User: The target is the C-terminal domain-containing protein of the bacterial type II restriction endonuclease EcoRII family, possibly just one domain of it: MEVDNWVKTKDGWLIGISCKRTLRERWKQVSSADSTNLSKFKIKYIYHIITYDEDLSDDKLTLLGGQRHIFFLPDNSRRLEYARNHVGLKDYVKPISELIILLKTEVK

The starting minibinder is: MTKKEIKKYVKKAKKEAKKQGKKYEVIIIIVKKKKESFVDIYKTKDGTLYIIIQGDDAEFLKEYFENLGYKVLEIN

The two are predicted to dock like this:
């Protein structure tokens, strides 16, 4: 699992952060990090910063989102706008600006 | 990135921010000319959050964060 950094939060759990242009073929490798495995290692979430969102299908987002992966996209991207208006995706896809706010409050 | 490298970038960023005469809650550090992508997070005792970003996406994220109004520093 290619996580760029592990962040310890105030509740003692970890958040993994990955920053990539796209997921490409790595989404299959990432999908092996399911919620059971995350909890085994006290990992609360995997946060993905994705700067080029052409490769993010609804199926990929739904599968990984259900496994405690959250995707942070550029605030003005078409994919983010679509996802925020989609009841099945809005909880898993967020603007990158929200990540900064979350990190300010959660990082110990 | 190693803890030693993180602290090196944070020290440089603190020096640059001090020249501005302002205290920032968040400082974005863009590391140039490295191909390997990564994000590292460092929070100082005074509560300033440093986010160190490198890789192919670093220039996009530099413009992105500057447009949002964050303090962004480029370090070679």
């Amino acid at each position: 699992m290619e996580v760029d950094n592990w962040v310890k939060t105030k509740d003692g759990w970890l958040i993994g952060i990955s920053c990539k242009r796209t997921l490409r073929e790595r989404w299959k490798q990432v999908s092996s990090a399911d919620s059971t495995n995350l909890s085994k290692f006290k990992i609360k979430y995997i946060y993905h910063i994705i700067t080029y969102d052409e490769d993010l299908s609804d199926d990929k987002l739904t599968l990984l989102g259900g496994q405690r992966h959250i995707f942070f996209l550029p605030d003005n991207s078409r994919r983010l706008e679509y996802a925020r208006n989609h009841v099945g995706l809005k909880d898993y896809v967020k603007p990158i600006s929200e990540l900064i706010i979350l990190l300010k409050t959660e990082v110990k | 990135m190693t803890k030693k490298e993180i602290k090196k970038y944070v020290k440089k960023a603190k020096k640059e921010a001090k020249k501005q005469g302002k205290k920032y809650e968040v400082i974005i550090i863009i590391v140039k000319k490295k191909k390997e992508s990564f994000v590292d997070i460092y929070k100082t005792k005074d509560g300033t959050l440093y986010i160190i970003i490198q890789g192919d996406d670093a220039e996009f994220l530099k413009e992105y964060f500057e447009n949002l109004g964050y303090k962004v520093l480029e370090i070679n």

Where do they meet?

Expert: The site includes a target helix carrying I96, I100, L103 and K104, strand residues such as V7 and C19, and loops around N5, R21, T51 and D75. All structures and binding changes here are computed predictions, not laboratory measurements.

User: What does the binder swap Y64→H do? This tyrosine in helix 2 rests against target P74, D75 and I96, hydrogen bonding to D75's side chain and backbone.

Expert: Predicted binding is stronger, and the swap is kept. Histidine retains the packing and the side-chain bond, losing the backbone bond. A compact polar ring may fit better here.

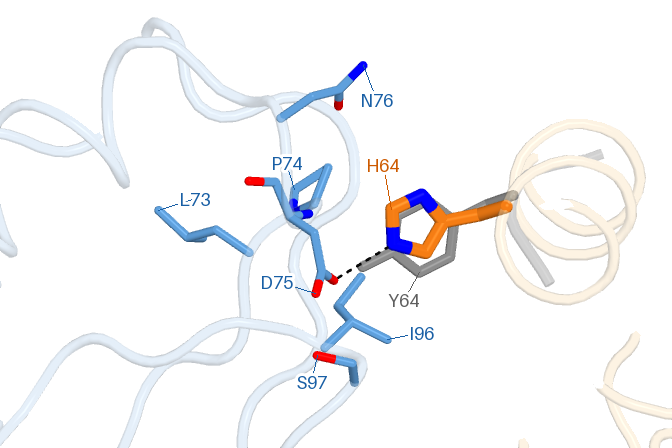
Y64→H beside target P74, D75 and I96, with the old side chain gray, the new one orange and target residues blue. Each close-up shows one of several predicted models, with close polar atoms joined by dashes; only those that persist from model to model count as bonds in the text.

User: And F60→L, on the same helix, where phenylalanine lies against target T51 and P74?

Expert: It is predicted to weaken binding, so F60 stays. Leucine only grazes T51, probably lacking the ring's reach.

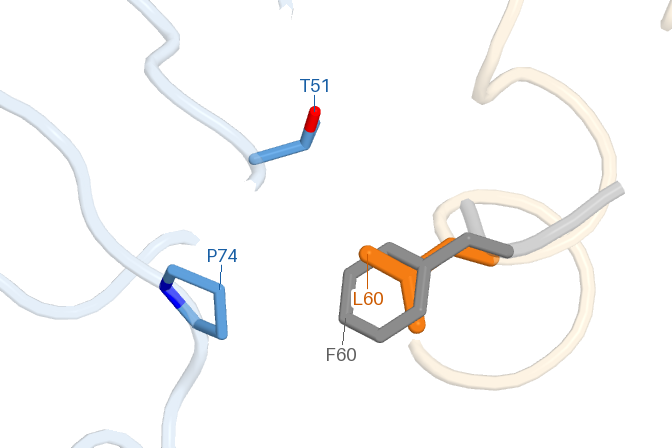
F60→L with target T51 and P74.

User: V26, in strand 1, contacts target I100 and K104. What about V26→A?

Expert: Predicted binding is essentially unchanged, and valine stays. Alanine hardly reaches I100, and binder E25 loses its salt bridge to K104. New hydrogen bonds from binder K43 and G47 to K104 may compensate.

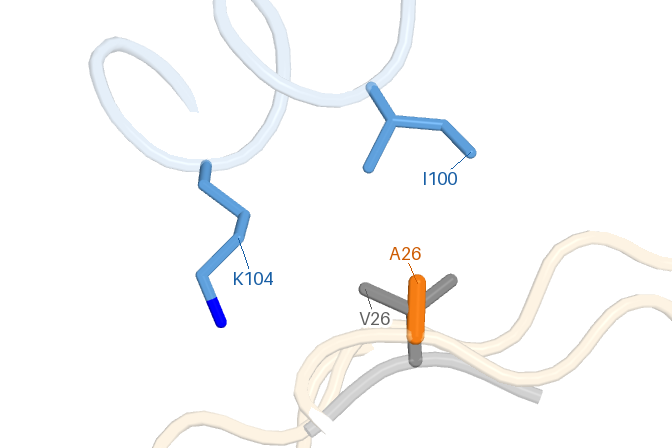
V26→A with target I100 and K104.

User: What happens with S37→Y, at a loop serine that brushes target D4 and C19?

Expert: Predicted binding is much weaker, and the swap is dropped. The binder cannot be placed reliably, so there are no contacts to interpret. Tyrosine may simply be too large.

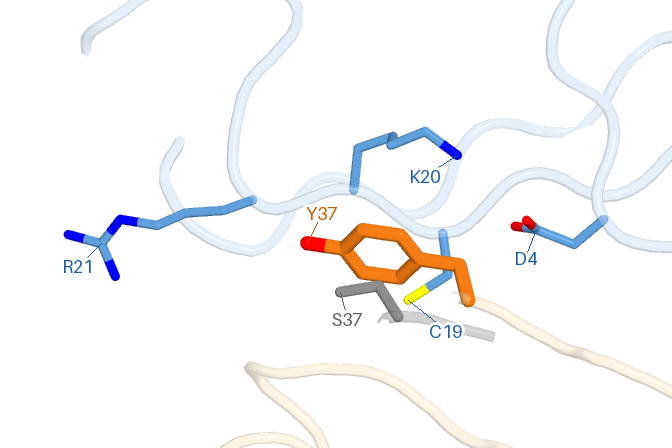
S37→Y near target D4, C19, K20 and R21.

User: In strand 2, D40 hydrogen bonds to target N5. How does D40→N fare?

Expert: It is predicted to strengthen binding greatly, and joins H64 in the best design so far. Asparagine only skims target D4, N5, W6 and V7, so contacts don't explain the gain. Removing a negative charge near D4 might relieve repulsion.

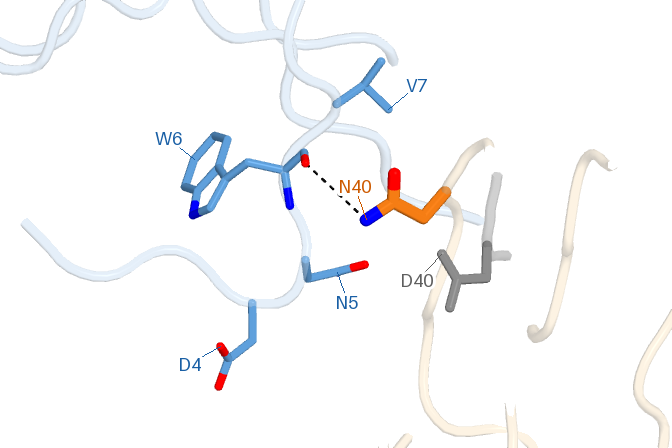
D40→N alongside target D4, N5, W6 and V7.

User: What about E25→H? This loop glutamate leans on target K104 and forms a salt bridge with it.

Expert: Predicted binding is weaker than for the best design so far, so E25 remains. Histidine scarcely meets K104, and losing the charge pair is the likely cost.

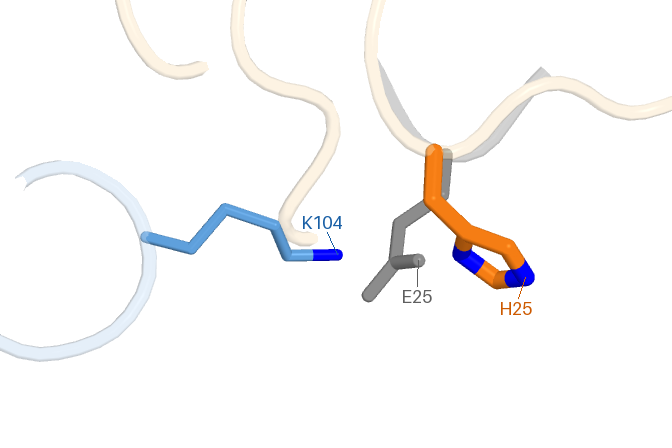
E25→H with target K104.

User: And I51→L, in strand 3, where isoleucine sits against target I100?

Expert: The prediction is weaker binding, and I51 stays. Leucine makes only glancing contact with target I100 and L103. It is equally large, so the position of the branch probably matters.

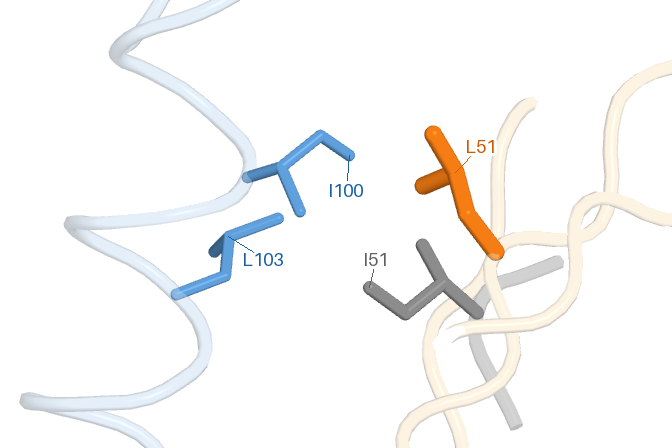
I51→L with target I100 and L103.

User: I41, in strand 2, nestles among target V7, L103 and V107. What does I41→W do?

Expert: Predicted binding is far weaker, so this design is set aside. Tryptophan still touches V7 and V107 but loses L103, suggesting it is too bulky to settle between them.

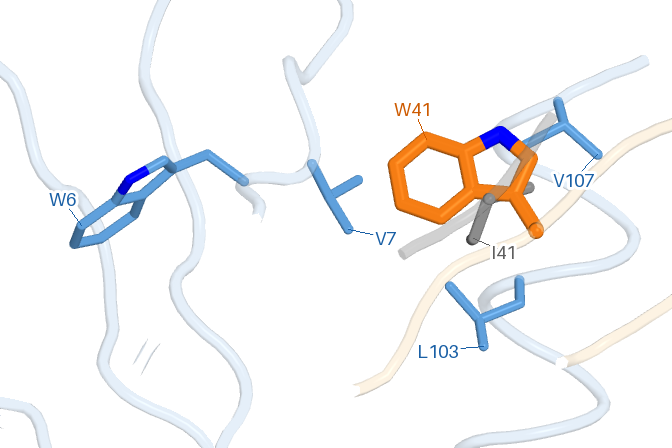
I41→W among target W6, V7, L103 and V107.

User: On that strand, K43 has just a light contact with target K108. What about K43→L?

Expert: It is predicted to weaken binding sharply, and lysine stays. No dependable arrangement of the complex emerges, and lysine's faint contact doesn't explain so large a loss.

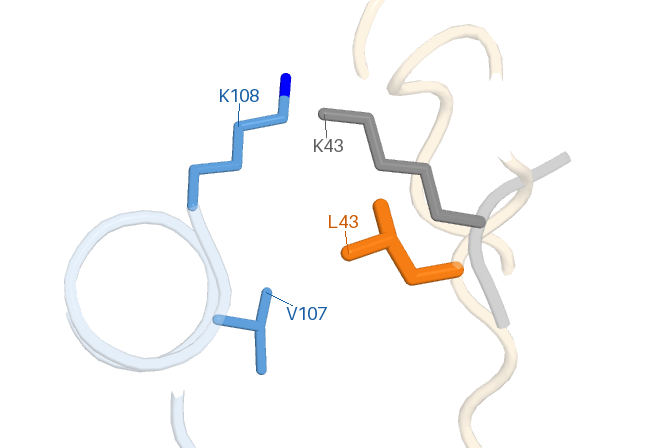
K43→L near target V107 and K108.

User: Loop residue D56 lies against target K20 and R21, hydrogen bonds to R21's backbone, and pairs its own backbone with that of target C19. How does D56→Y fare?

Expert: Much weaker binding is predicted, so D56 is retained. Tyrosine loses those bonds and merely brushes R21. The short aspartate likely holds the loop against the target.

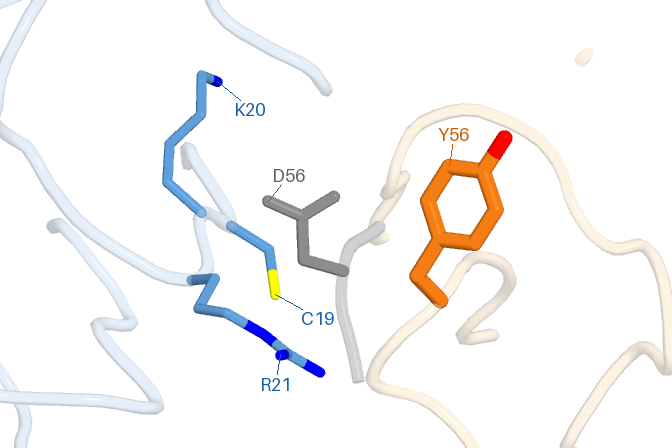
D56→Y with target C19, K20 and R21.

User: In the best design so far, S37 hydrogen bonds to target C19's backbone. What about S37→T?

Expert: Predicted binding is much weaker, and serine stays. Threonine presses on C19 without the bond, while binder D56 loses its hold on target K20 and R21. Together with the tyrosine result, this suggests little room beyond serine.

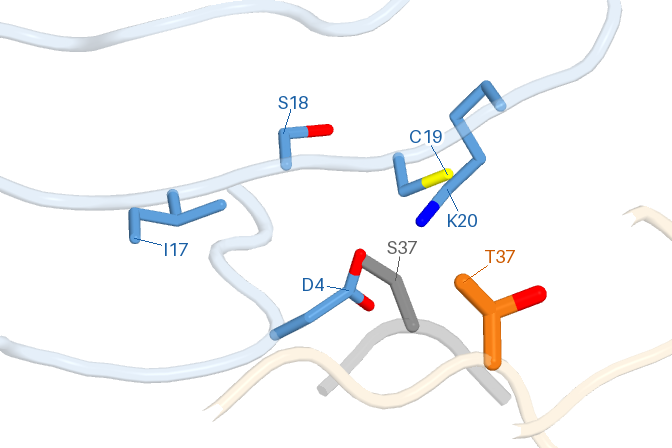
S37→T near target I17, S18, C19 and K20.

User: And D57→N? This loop aspartate touches target R21 and T51, with a salt bridge to the former and a hydrogen bond to the latter.

Expert: The swap is predicted to weaken binding and is dropped. Asparagine keeps the T51 bond and meets target C19, but loses R21, probably because a neutral amide cannot replace the charge.

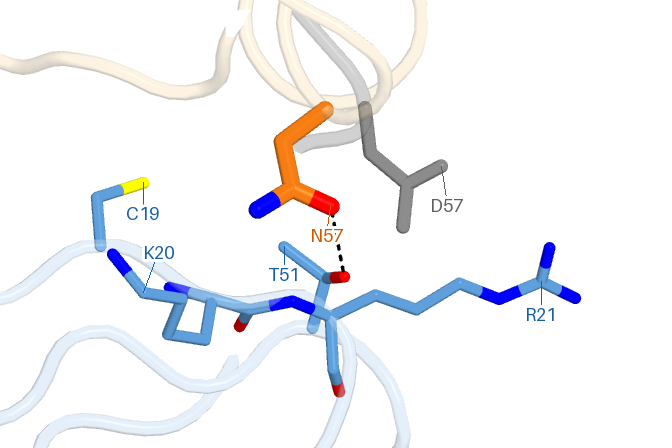
D57→N with target C19, R21 and T51.

User: H64 contacts target D75 and I96 and hydrogen bonds to D75. What does H64→N do?

Expert: Predicted binding is far weaker, so histidine remains. Asparagine hardly reaches either residue, and binder D56 loses contact with target K20 and R21. A ring, as in histidine or tyrosine, seems needed to span this gap.

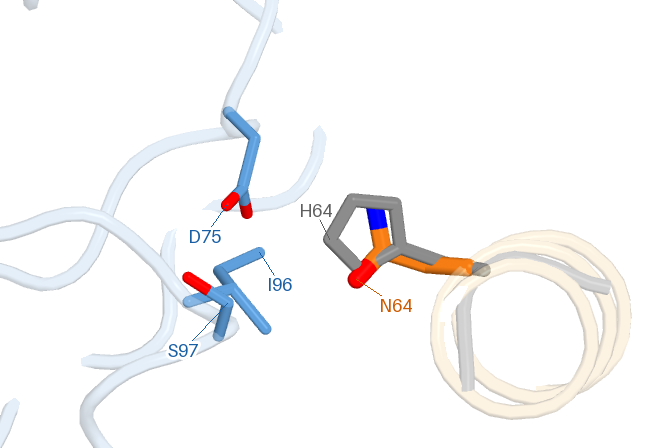
H64→N with target D75, I96 and S97.

User: Back at V26, against target I100 and K104, what about V26→N?

Expert: It is predicted to weaken binding greatly and is not kept. Asparagine still meets I100, but both it and binder E25 lose their packing against K104. A polar amide may be costly beside nonpolar I100.

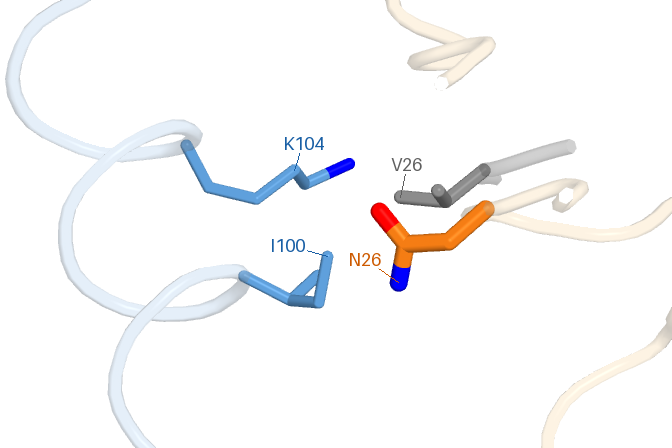
V26→N with target I100 and K104.

User: And V26→T, replacing the same valine between those target residues?

Expert: Predicted binding is again much weaker, and V26 stays. Threonine hydrogen bonds to K104 but gives up the I100 packing. Since it resembles valine in shape and alanine is tolerated, polarity is the likely problem.

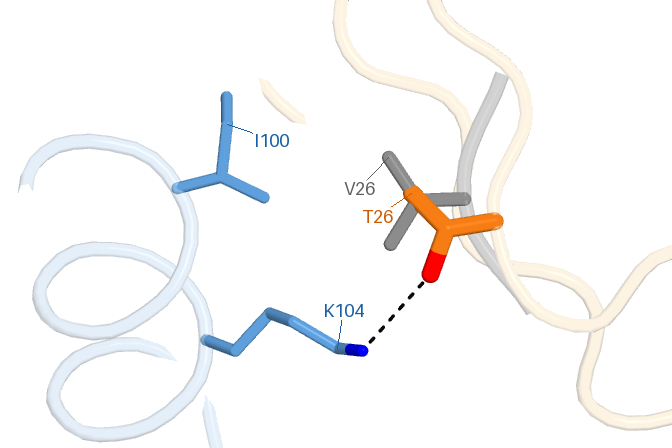
V26→T with target I100 and K104.

User: What does F60→V do, where the ring covers target T51 and P74?

Expert: This design has far weaker predicted binding, so F60 remains. Valine makes no lasting target contact. From phenylalanine to leucine to valine, the loss appears to follow shrinking reach.

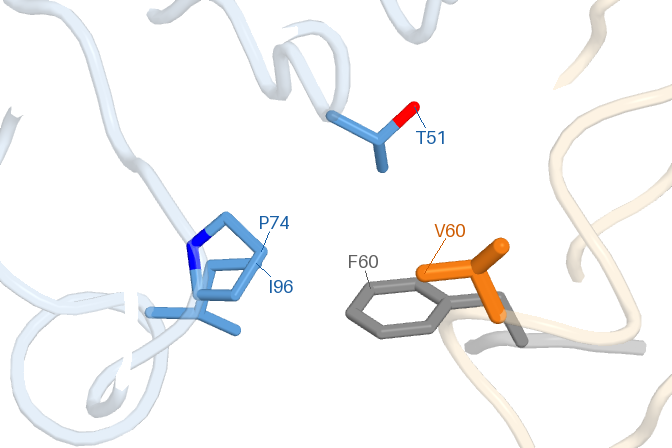
F60→V near target T51, P74 and I96.

User: How about I41→V, where isoleucine meets target V7, L103 and V107?

Expert: It is predicted to strengthen binding and is kept. Valine preserves those contacts, and binder L49 gains packing against L103. The smaller side chain may let the surfaces settle closer, which also fits the tryptophan result.

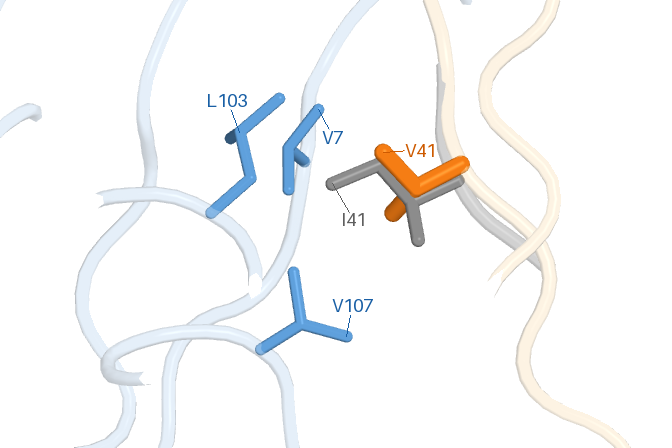
I41→V among target V7, L103 and V107.

User: Which design is best overall?

Expert: The one carrying D40→N/I41→V/Y64→H. Its interface is confidently modelled, and its predicted binding is much stronger than the starting design's: MTKKEIKKYVKKAKKEAKKQGKKYEVIIIIVKKKKESFVNVYKTKDGTLYIIIQGDDAEFLKEHFENLGYKVLEIN

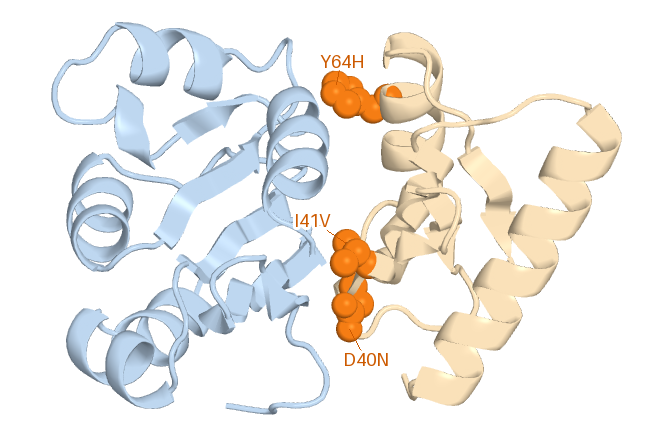
The whole final complex, target pale blue and binder pale orange, with side chains that differ from the start as orange spheres.

User: What does this target want from a binder?

Expert: The predictions favor closely fitting nonpolar side chains at the center: binder V26 and I51 against target I100, and V41 and L49 against target L103 and V107. On helix 2 they favor rings, with F60 over target T51 and P74, and H64 bonding to target D75.

Around these, they favor acidic binder E25 and D57 opposite target K104 and R21, and short S37 and D56 bonding to the target backbone. Neutral asparagine is preferred to aspartate at binder position 40, and lysine to leucine at 43, though contacts explain neither preference.

They argue against giving the binder polar side chains at 26, extra bulk at 37, 41 or 56, leucine at 51, neutral replacements at 25 or 57, or smaller, ringless residues at 60 and 64.